# Changes to a minibinder against a Bacillota phosphoesterase

The target is a phosphoesterase from Bacillota.

Target sequence: MKIGVMSDSHGNLKAVKQAVEEMGPVDVIIHLGDYVEDALYLRTITNAPVHILKGNLDSFADQGSMSLETTLGGFRVFACHGHKHGVKNDLHHLYYAGLEKSAQVILYGHTHHAYIEDDGQVLLMNPGSVGAPRLDDPASYGLITIEKGEIEAKIIPLWND

Starting minibinder: MSREERREQRRQHLRANHILIEWYRLKYAGVPDADEQMARKTGMSVEEFKRKYKEFHKELKSL

Modelled complex:
């Protein structure tokens, strides 16, 4: 099973399209917010189901949810944009919110900073910003693979020559 | 491959992923000797480092 994860596209539809083309066929895509409208565009260019989260800049969006709780490939997933969990300060509130939901995978965005942590119980990932990276970060997306009951997350930079 | 060997392989892949991202961060921050810093950190020549991590980046895209 392959899960595409992207966040913080901020209206950069060229970057969204590039990421979809580079990741190839996936079973599901999760867009973590900022902007919901970019995730609606994403639905027009992929055959994969797209889960849409609302970011801090999506308060008036008619579509998307504040959080996602689902099971993918036998793993419980908790996903949110992260702005309600103070992720710019530290990850403790987010981590324990995920544990409270029995999450094995926690996905967040908001910081525009790609990050993976795997403590053997919880896989925590921020895919970075696909469309509006911070000055000292590449544009990036995440890919999660589930094979033979094992899960692995990867950050994939968008390479621009 | 045993379960322990698979766990070790995943840890090595995660470390390589962090090294790739660090390399891009140095370049985007405008560090003029980014390639040299990463080569020293990883114990490689600059040419070996660039070849290995450009190859790794391509492999990530082909999953």
């Amino acid at each position: 099973m392959k899960i595409g994860v992207m966040s913080d596209s901020h209206g950069n539809l060229k970057a969204v399209k590039q990421a979809v083309e580079e990741m190839g066929p996936v079973d599901v895509i999760i867009h973590l917010g900022d902007y919901v409208e970019d995730a609606l565009y994403l639905r027009t260019i992929t055959n994969a189901p797209v889960h849409i989260l609302k970011g801090n800049l999506d308060s008036f969006a008619d579509q998307g949810s504040m959080s996602l709780e689902t099971t993918l490939g036998g793993f419980r997933v908790f996903a949110c944009h992260g702005h309600k969990h103070g992720v710019k300060n530290d990850l403790h509130h987010l981590y324990y919110a995920g544990l409270e939901k029995s999450a094995q995978v926690i996905l967040y965005g908001h910081t525009h900073h790609a990050y993976i942590e795997d403590d053997g119980q919880v896989l925590l990932m921020n895919p970075g910003s696909v469309g509006a990276p911070r000055l000292d970060d590449p544009a990036s997306y995440g890919l999660i693979t589930i094979e033979k009951g094992e899960i692995e997350a990867k950050i994939i930079p968008l390479w621009n020559d | 491959m045993s379960r322990e060997e698979r766990r070790e392989q995943r840890r090595q892949h995660l470390r390589a992923n962090h090294i790739l991202i660090e390399w891009y961060r140095l370049k985007y921050a405008g560090v003029p000797d980014a390639d040299e810093q990463m080569a020293r950190k990883t114990g490689m020549s600059v040419e070996e480092f660039k070849r290995k991590y450009k190859e790794f980046h391509k492999e990530l895209k082909s999953l």

Nothing here is measured in a lab: the structures and the call on each effect both come from a prediction model.

## 1. L20→M

L20→M, in the binder's first helix, is expected to help, and this mutant becomes the incumbent, the best design so far. Leucine and methionine both rest against target P157. The more flexible methionine may settle more easily onto the proline ring, but the contacts show no difference that explains the gain.

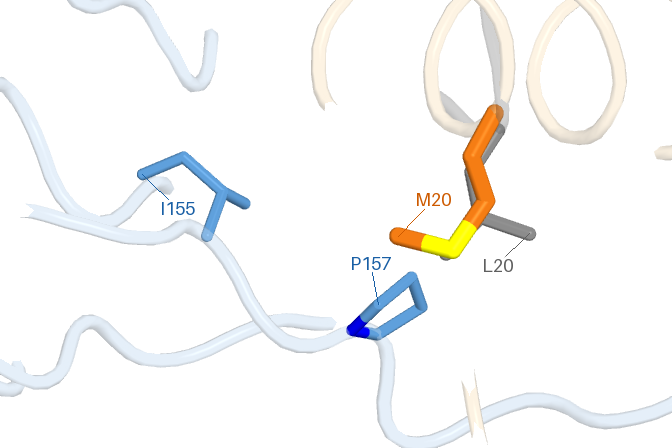
L20→M beside target I155 and P157, with the old side chain gray, the new one orange and target residues blue. Only one of the repeated predictions is pictured each time, with dashes for its possible hydrogen bonds; the text goes by what most predictions agree on, which may be fewer bonds.

## 2. H57→R

In helix 3, H57→R is expected to hurt badly, so it is dropped. Binder H57 lies against target P157 and hydrogen-bonds to its backbone. With arginine, the binder cannot be placed reliably, leaving no new contacts to inspect. The longer, charged side chain may fit poorly among the incumbent's other residues.

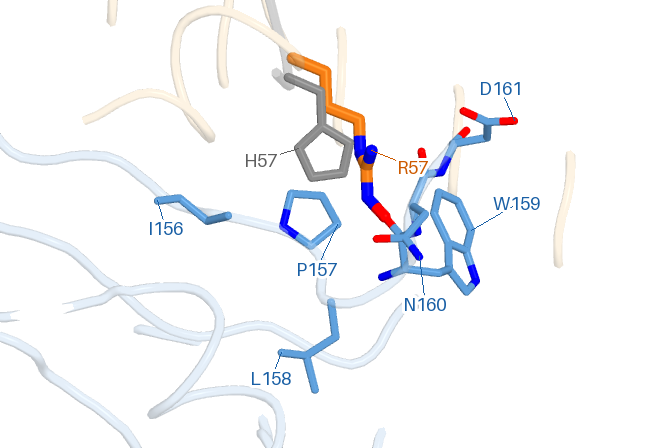
H57→R with the target stretch from I156 to D161.

## 3. I21→M

The helix 1 change I21→M is expected to help and is carried forward. Either side chain touches target I155 and P157, while binder R25 loses a hydrogen bond to target H113 in the mutant. Methionine lacks isoleucine's branch near the backbone, so it may adapt better to this nonpolar patch.

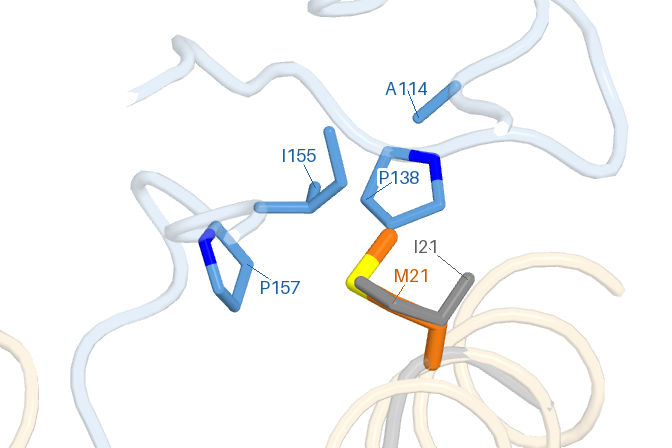
I21→M among target A114, P138, I155 and P157.

## 4. Y28→A/H57→R/E59→A/K61→P

Y28→A/H57→R/E59→A/K61→P, one change in helix 1 and three in helix 3, is expected to help. All four enter the incumbent.

Binder Y28 spreads over target P133, L135 through P138, and W159, whereas the small alanine reaches only D137, P138 and W159. Binder R57 keeps histidine's packing and backbone hydrogen bond with target P157 and adds a salt bridge to target E22. Binder K61 gives up its own bridge to E22, and the proline replacing it meets target T145. Binder position 59 has no lasting contact before or after.

The binder also shifts: its R10 and H13 leave target E152, its R10 and L14 engage target D118, and its H13 bonds to the backbone of target A153. Since H57→R alone is expected to hurt, context matters. Arginine may take over E22 once the lysine is gone, but no single change can be credited.

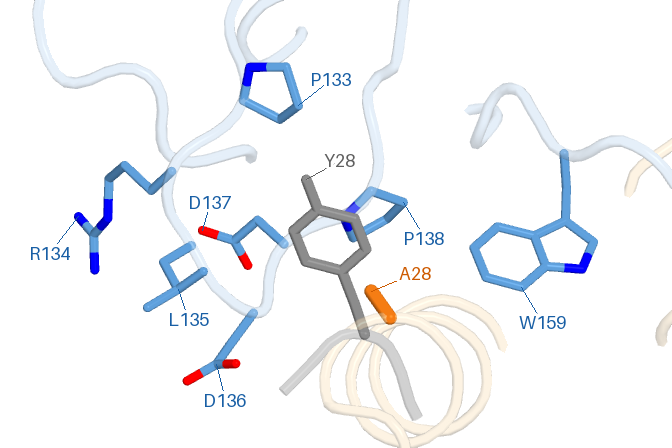
Y28→A against target P133 through P138 and W159.

## 5. M20→L

M20→L restores the starting residue in helix 1 and is expected to help, giving a new incumbent. Position 20 stays on target P157, but the binder moves again. Its R10 and H13 return to target E152, R10 also leans on target E150, and the links to target D118 and A153 disappear. The opposite swap is favored in mutant 1, so the preference between these two side chains appears to depend on the rest of the binder.

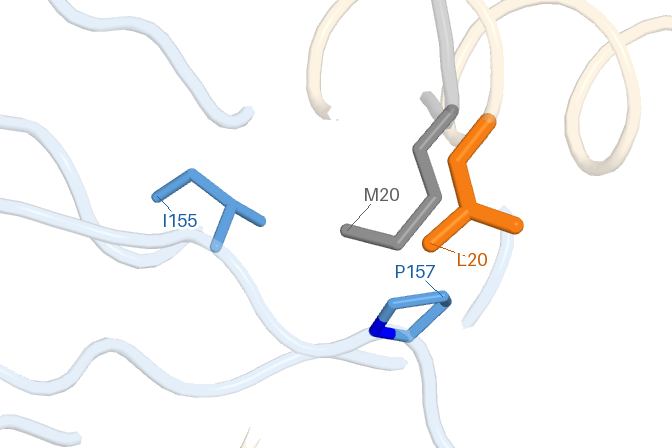
M20→L next to target I155 and P157.

## 6. N17→F

N17→F, midway along helix 1, is expected to hurt severely, and the incumbent stands. Binder N17 both touches target I155 and hydrogen-bonds to its backbone, while the mutant has no dependable placement. Phenylalanine's side chain cannot make that bond, and its ring probably crowds the target strand.

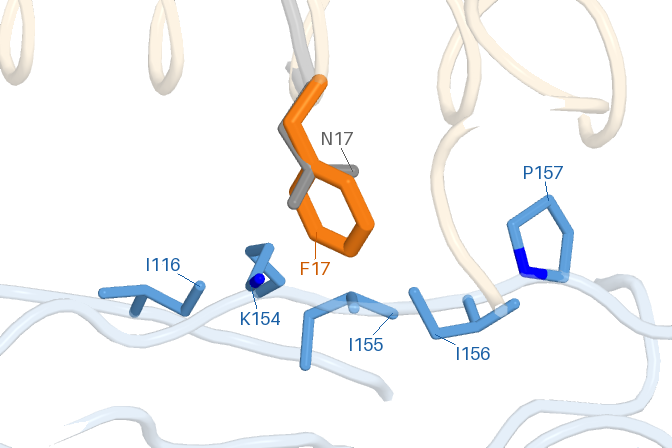
N17→F laid onto the incumbent's pose, near target I116 and K154 through P157.

## 7. R25→K

R25→K keeps a positive charge in helix 1 but is expected to hurt, so arginine stays. Binder R25 forms a salt bridge with target D137 and a hydrogen bond to the backbone of target A114. Lysine retains the bridge and touches target D136, but the A114 bond is lost, as is binder A28's contact with D136. Arginine's broad guanidinium group probably serves two partners better than lysine's single amine.

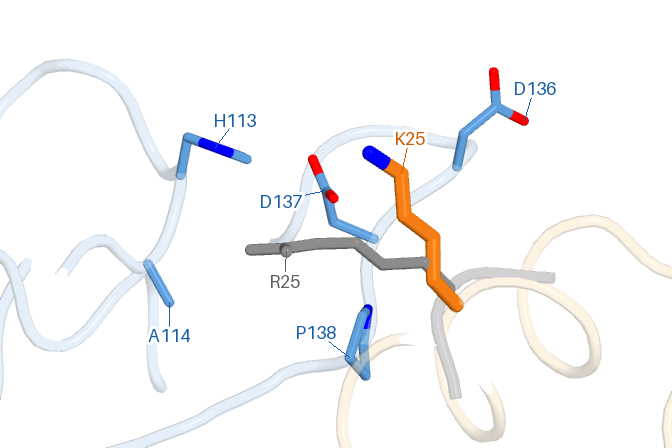
R25→K with target H113, A114 and D136 through P138.

## 8. P61→D

The helix 3 change P61→D is expected to hurt a great deal and is not kept. In the incumbent, the backbone of binder P61 hydrogen-bonds to target K2. The mutant yields no trustworthy complex. Repulsion from nearby target E22 is a possible cause, since neither lysine nor proline brings a negative charge here.

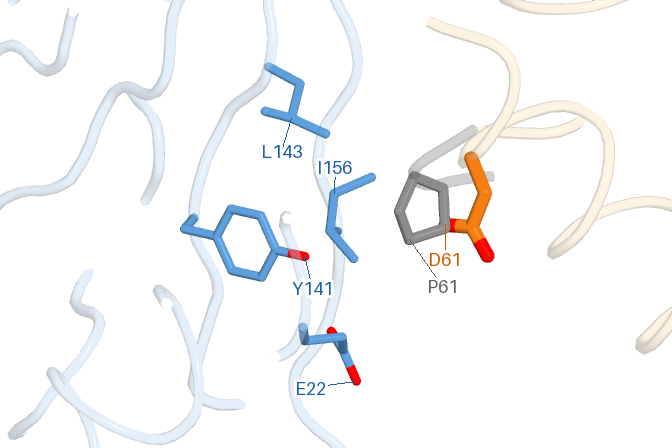
P61→D overlaid on the incumbent's pose, with target E22, Y141, L143 and I156.

## 9. Y24→I

Y24→I, in helix 1, is expected to hurt, and tyrosine is retained. Both residues sit against target P138 and P157, but binder A28 loses touch with target D137, and binder A29 with target D136. Aromatic rings stack well on prolines, so tyrosine may hold this end of the helix against the target loop better than isoleucine does.

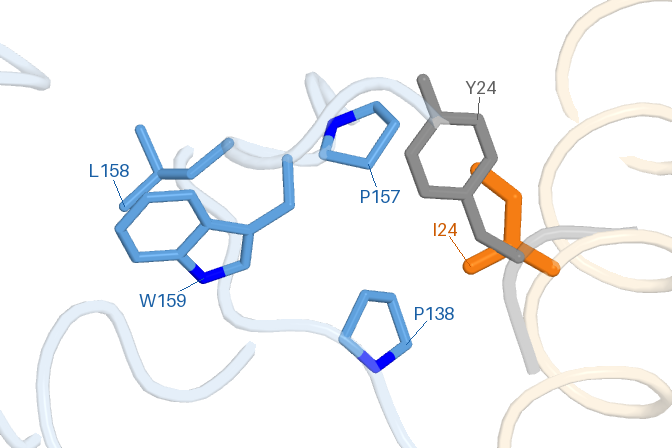
Y24→I beside target P138, P157, L158 and W159.

## 10. R3→K/R6→V/M21→L/Y24→R

Together, the helix 1 changes R3→K/R6→V/M21→L/Y24→R are expected to hurt badly, and none is adopted. In the incumbent, binder R3 only grazes target E150, while binder R6 forms a salt bridge with it. Binder M21 covers target P138, I155 and P157, and binder Y24 shares the two prolines.

The mutant's position on the target is uncertain. Valine cannot form the salt bridge, and arginine at 24 would put a charge against nonpolar rings. Either could matter, but the four effects cannot be separated.

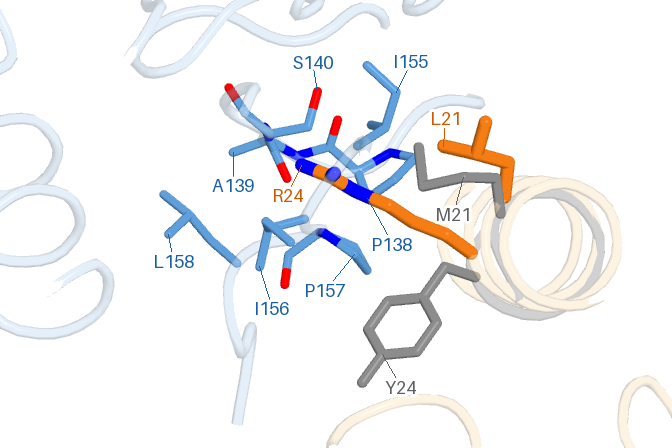
M21→L/Y24→R laid onto the incumbent's pose, with target P138 through S140 and I155 through L158.

## 11. R25→N

R25→N in helix 1 is expected to hurt greatly, leaving the incumbent in place. No reliable binding arrangement emerges. Being neutral, asparagine cannot replace the salt bridge to target D137, and it is probably too short to reach target A114. The milder setback with lysine suggests that length and charge preserve part of arginine's role.

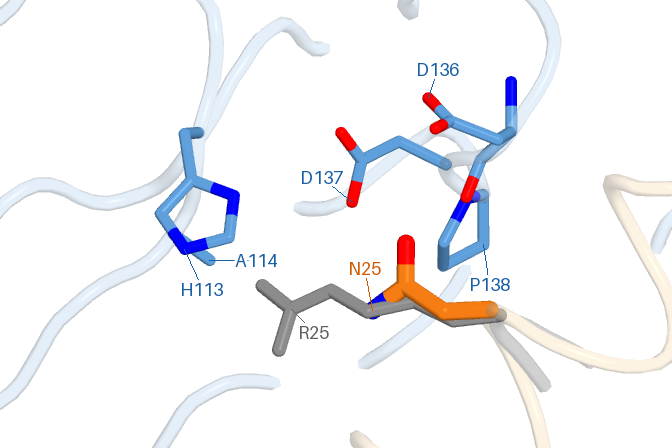
R25→N superposed on the incumbent's pose, near target H113, A114 and D136 through P138.

## 12. L20→A

Shortening a helix 1 side chain with L20→A is expected to hurt sharply, so leucine remains. Binder L20 rests on target P157, whereas the mutant cannot be positioned with confidence. Alanine's methyl group likely falls short of a surface that both leucine and methionine reach.

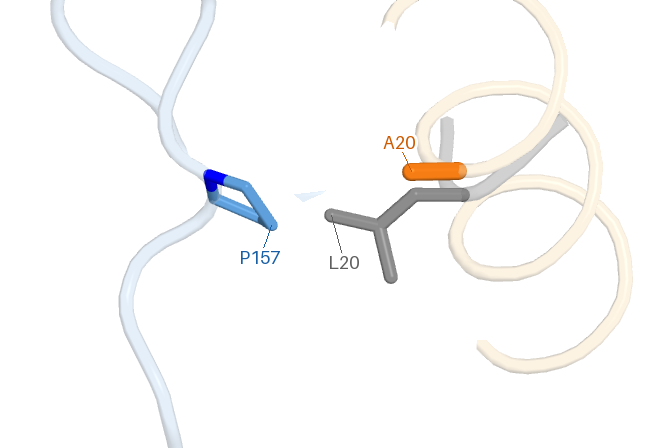
L20→A opposite target P157.

## 13. R3→N/R10→V/M21→W/A28→V

R3→N/R10→V/M21→W/A28→V, all in helix 1, is expected to hurt severely and is set aside. Binder R3 hardly meets the target, but binder R10 lies across target E150 and E152 and pairs its charge with E150. Binder M21 occupies the patch around target I155, and binder A28 sits against target D136 and D137.

The mutant has no credible docked structure. Losing positive charge near the glutamates, or adding bulk at 21 or 28, could be responsible, but none of these changes is tested alone.

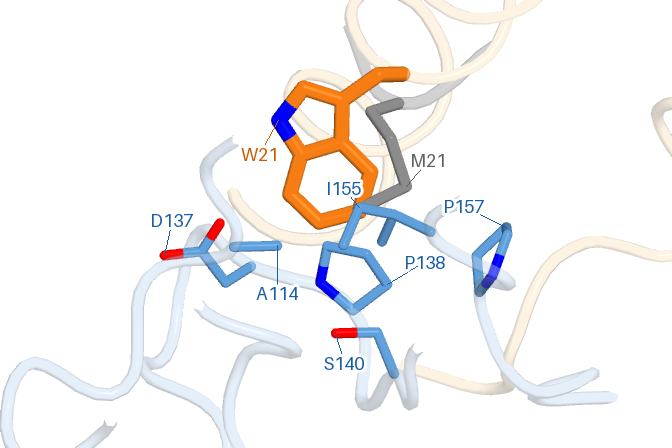
M21→W laid onto the incumbent's pose, among target A114, D137, P138, S140, I155 and P157.

## 14. N17→L

N17→L, in helix 1, is expected to hurt heavily and is not carried forward. Asparagine's packing and backbone hydrogen bond with target I155 give way to a leucine contact with target K154. Binder H13 comes off target E152, and binder R6 loses its packing against target E150. In helix 3, binder K54 gains a salt bridge to target D161, and binder R57 and K58 reach target W159, evidently without compensating. Leucine is close to asparagine in size, which suggests that the polar amide matters.

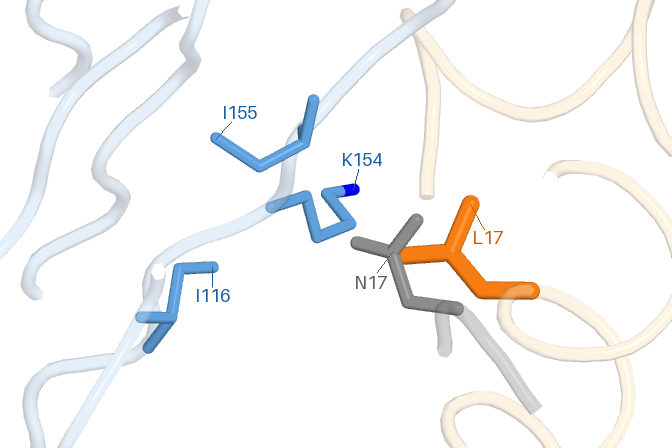
N17→L with target I116, K154 and I155.

## 15. N17→Y

At the same position, N17→Y is expected to hurt badly, so the incumbent keeps asparagine. Tyrosine still hydrogen-bonds to the backbone of target I155 but no longer nestles against that residue. The binder shifts, its R6 and R10 lose their packing with target E150, and R6's salt bridge breaks. The bond alone thus seems insufficient: it probably has to come from a short side chain that lets the helix stay in place.

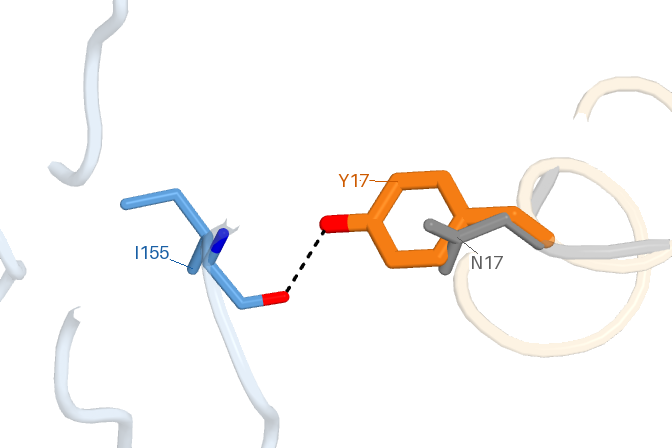
N17→Y at target I155, with the old binder laid onto the new pose.

## 16. L20→Y

The helix 1 change L20→Y is expected to hurt greatly and is discarded. Leucine's contact with target P157 vanishes, and tyrosine finds no stable partner. The binder moves: its R10 trades target E150 and E152 for D118, while its L14 and N17 meet target E117 and I116, respectively. With alanine also disfavored, position 20 appears to need a medium-sized nonpolar side chain.

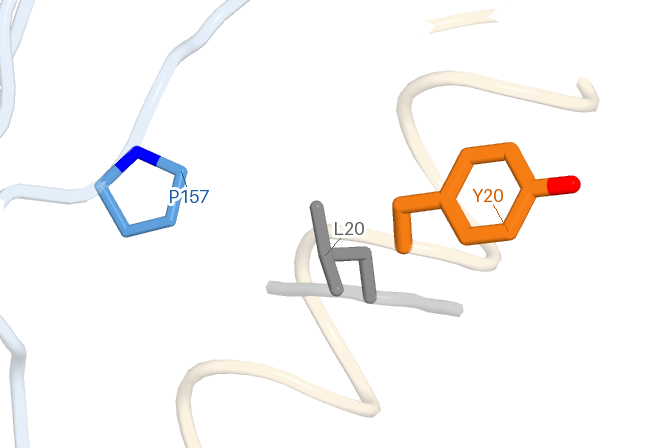
L20→Y near target P157.

## The resulting design

The best design is mutant 5, which differs from the start by I21→M/Y28→A/H57→R/E59→A/K61→P. It is predicted to be far better than the starting minibinder, and its interface is modelled with confidence.

Final sequence: MSREERREQRRQHLRANHILMEWYRLKAAGVPDADEQMARKTGMSVEEFKRKYKEFRKALPSL

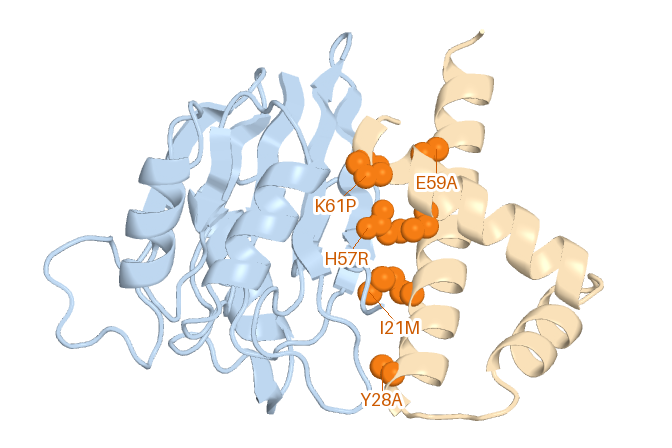
The whole final complex, with the target pale blue, the binder pale orange and side chains that differ from the start as orange spheres.

## What this target wants

The predictions favor a helix lying along target I155 and P157, with a short polar side chain, asparagine, at binder position 17 to bond to the I155 backbone. Beside it, they favor leucine or, depending on context, methionine at binder position 20, methionine at 21 and tyrosine at 24, together covering target P138, I155 and P157.

Around this core, arginines meet acidic residues. Binder R25, linking target D137 and A114, has the most direct support. Binder R6 and R10 pair with target E150, although they are only changed in groups. On helix 3, binder R57 reaches target E22, but it is favored only alongside Y28→A/E59→A/K61→P.

On the binder, the predictions argue against leucine or aromatic rings at 17, very small or bulky residues at 20, isoleucine at 24, lysine and especially asparagine at 25, and aspartate at 61.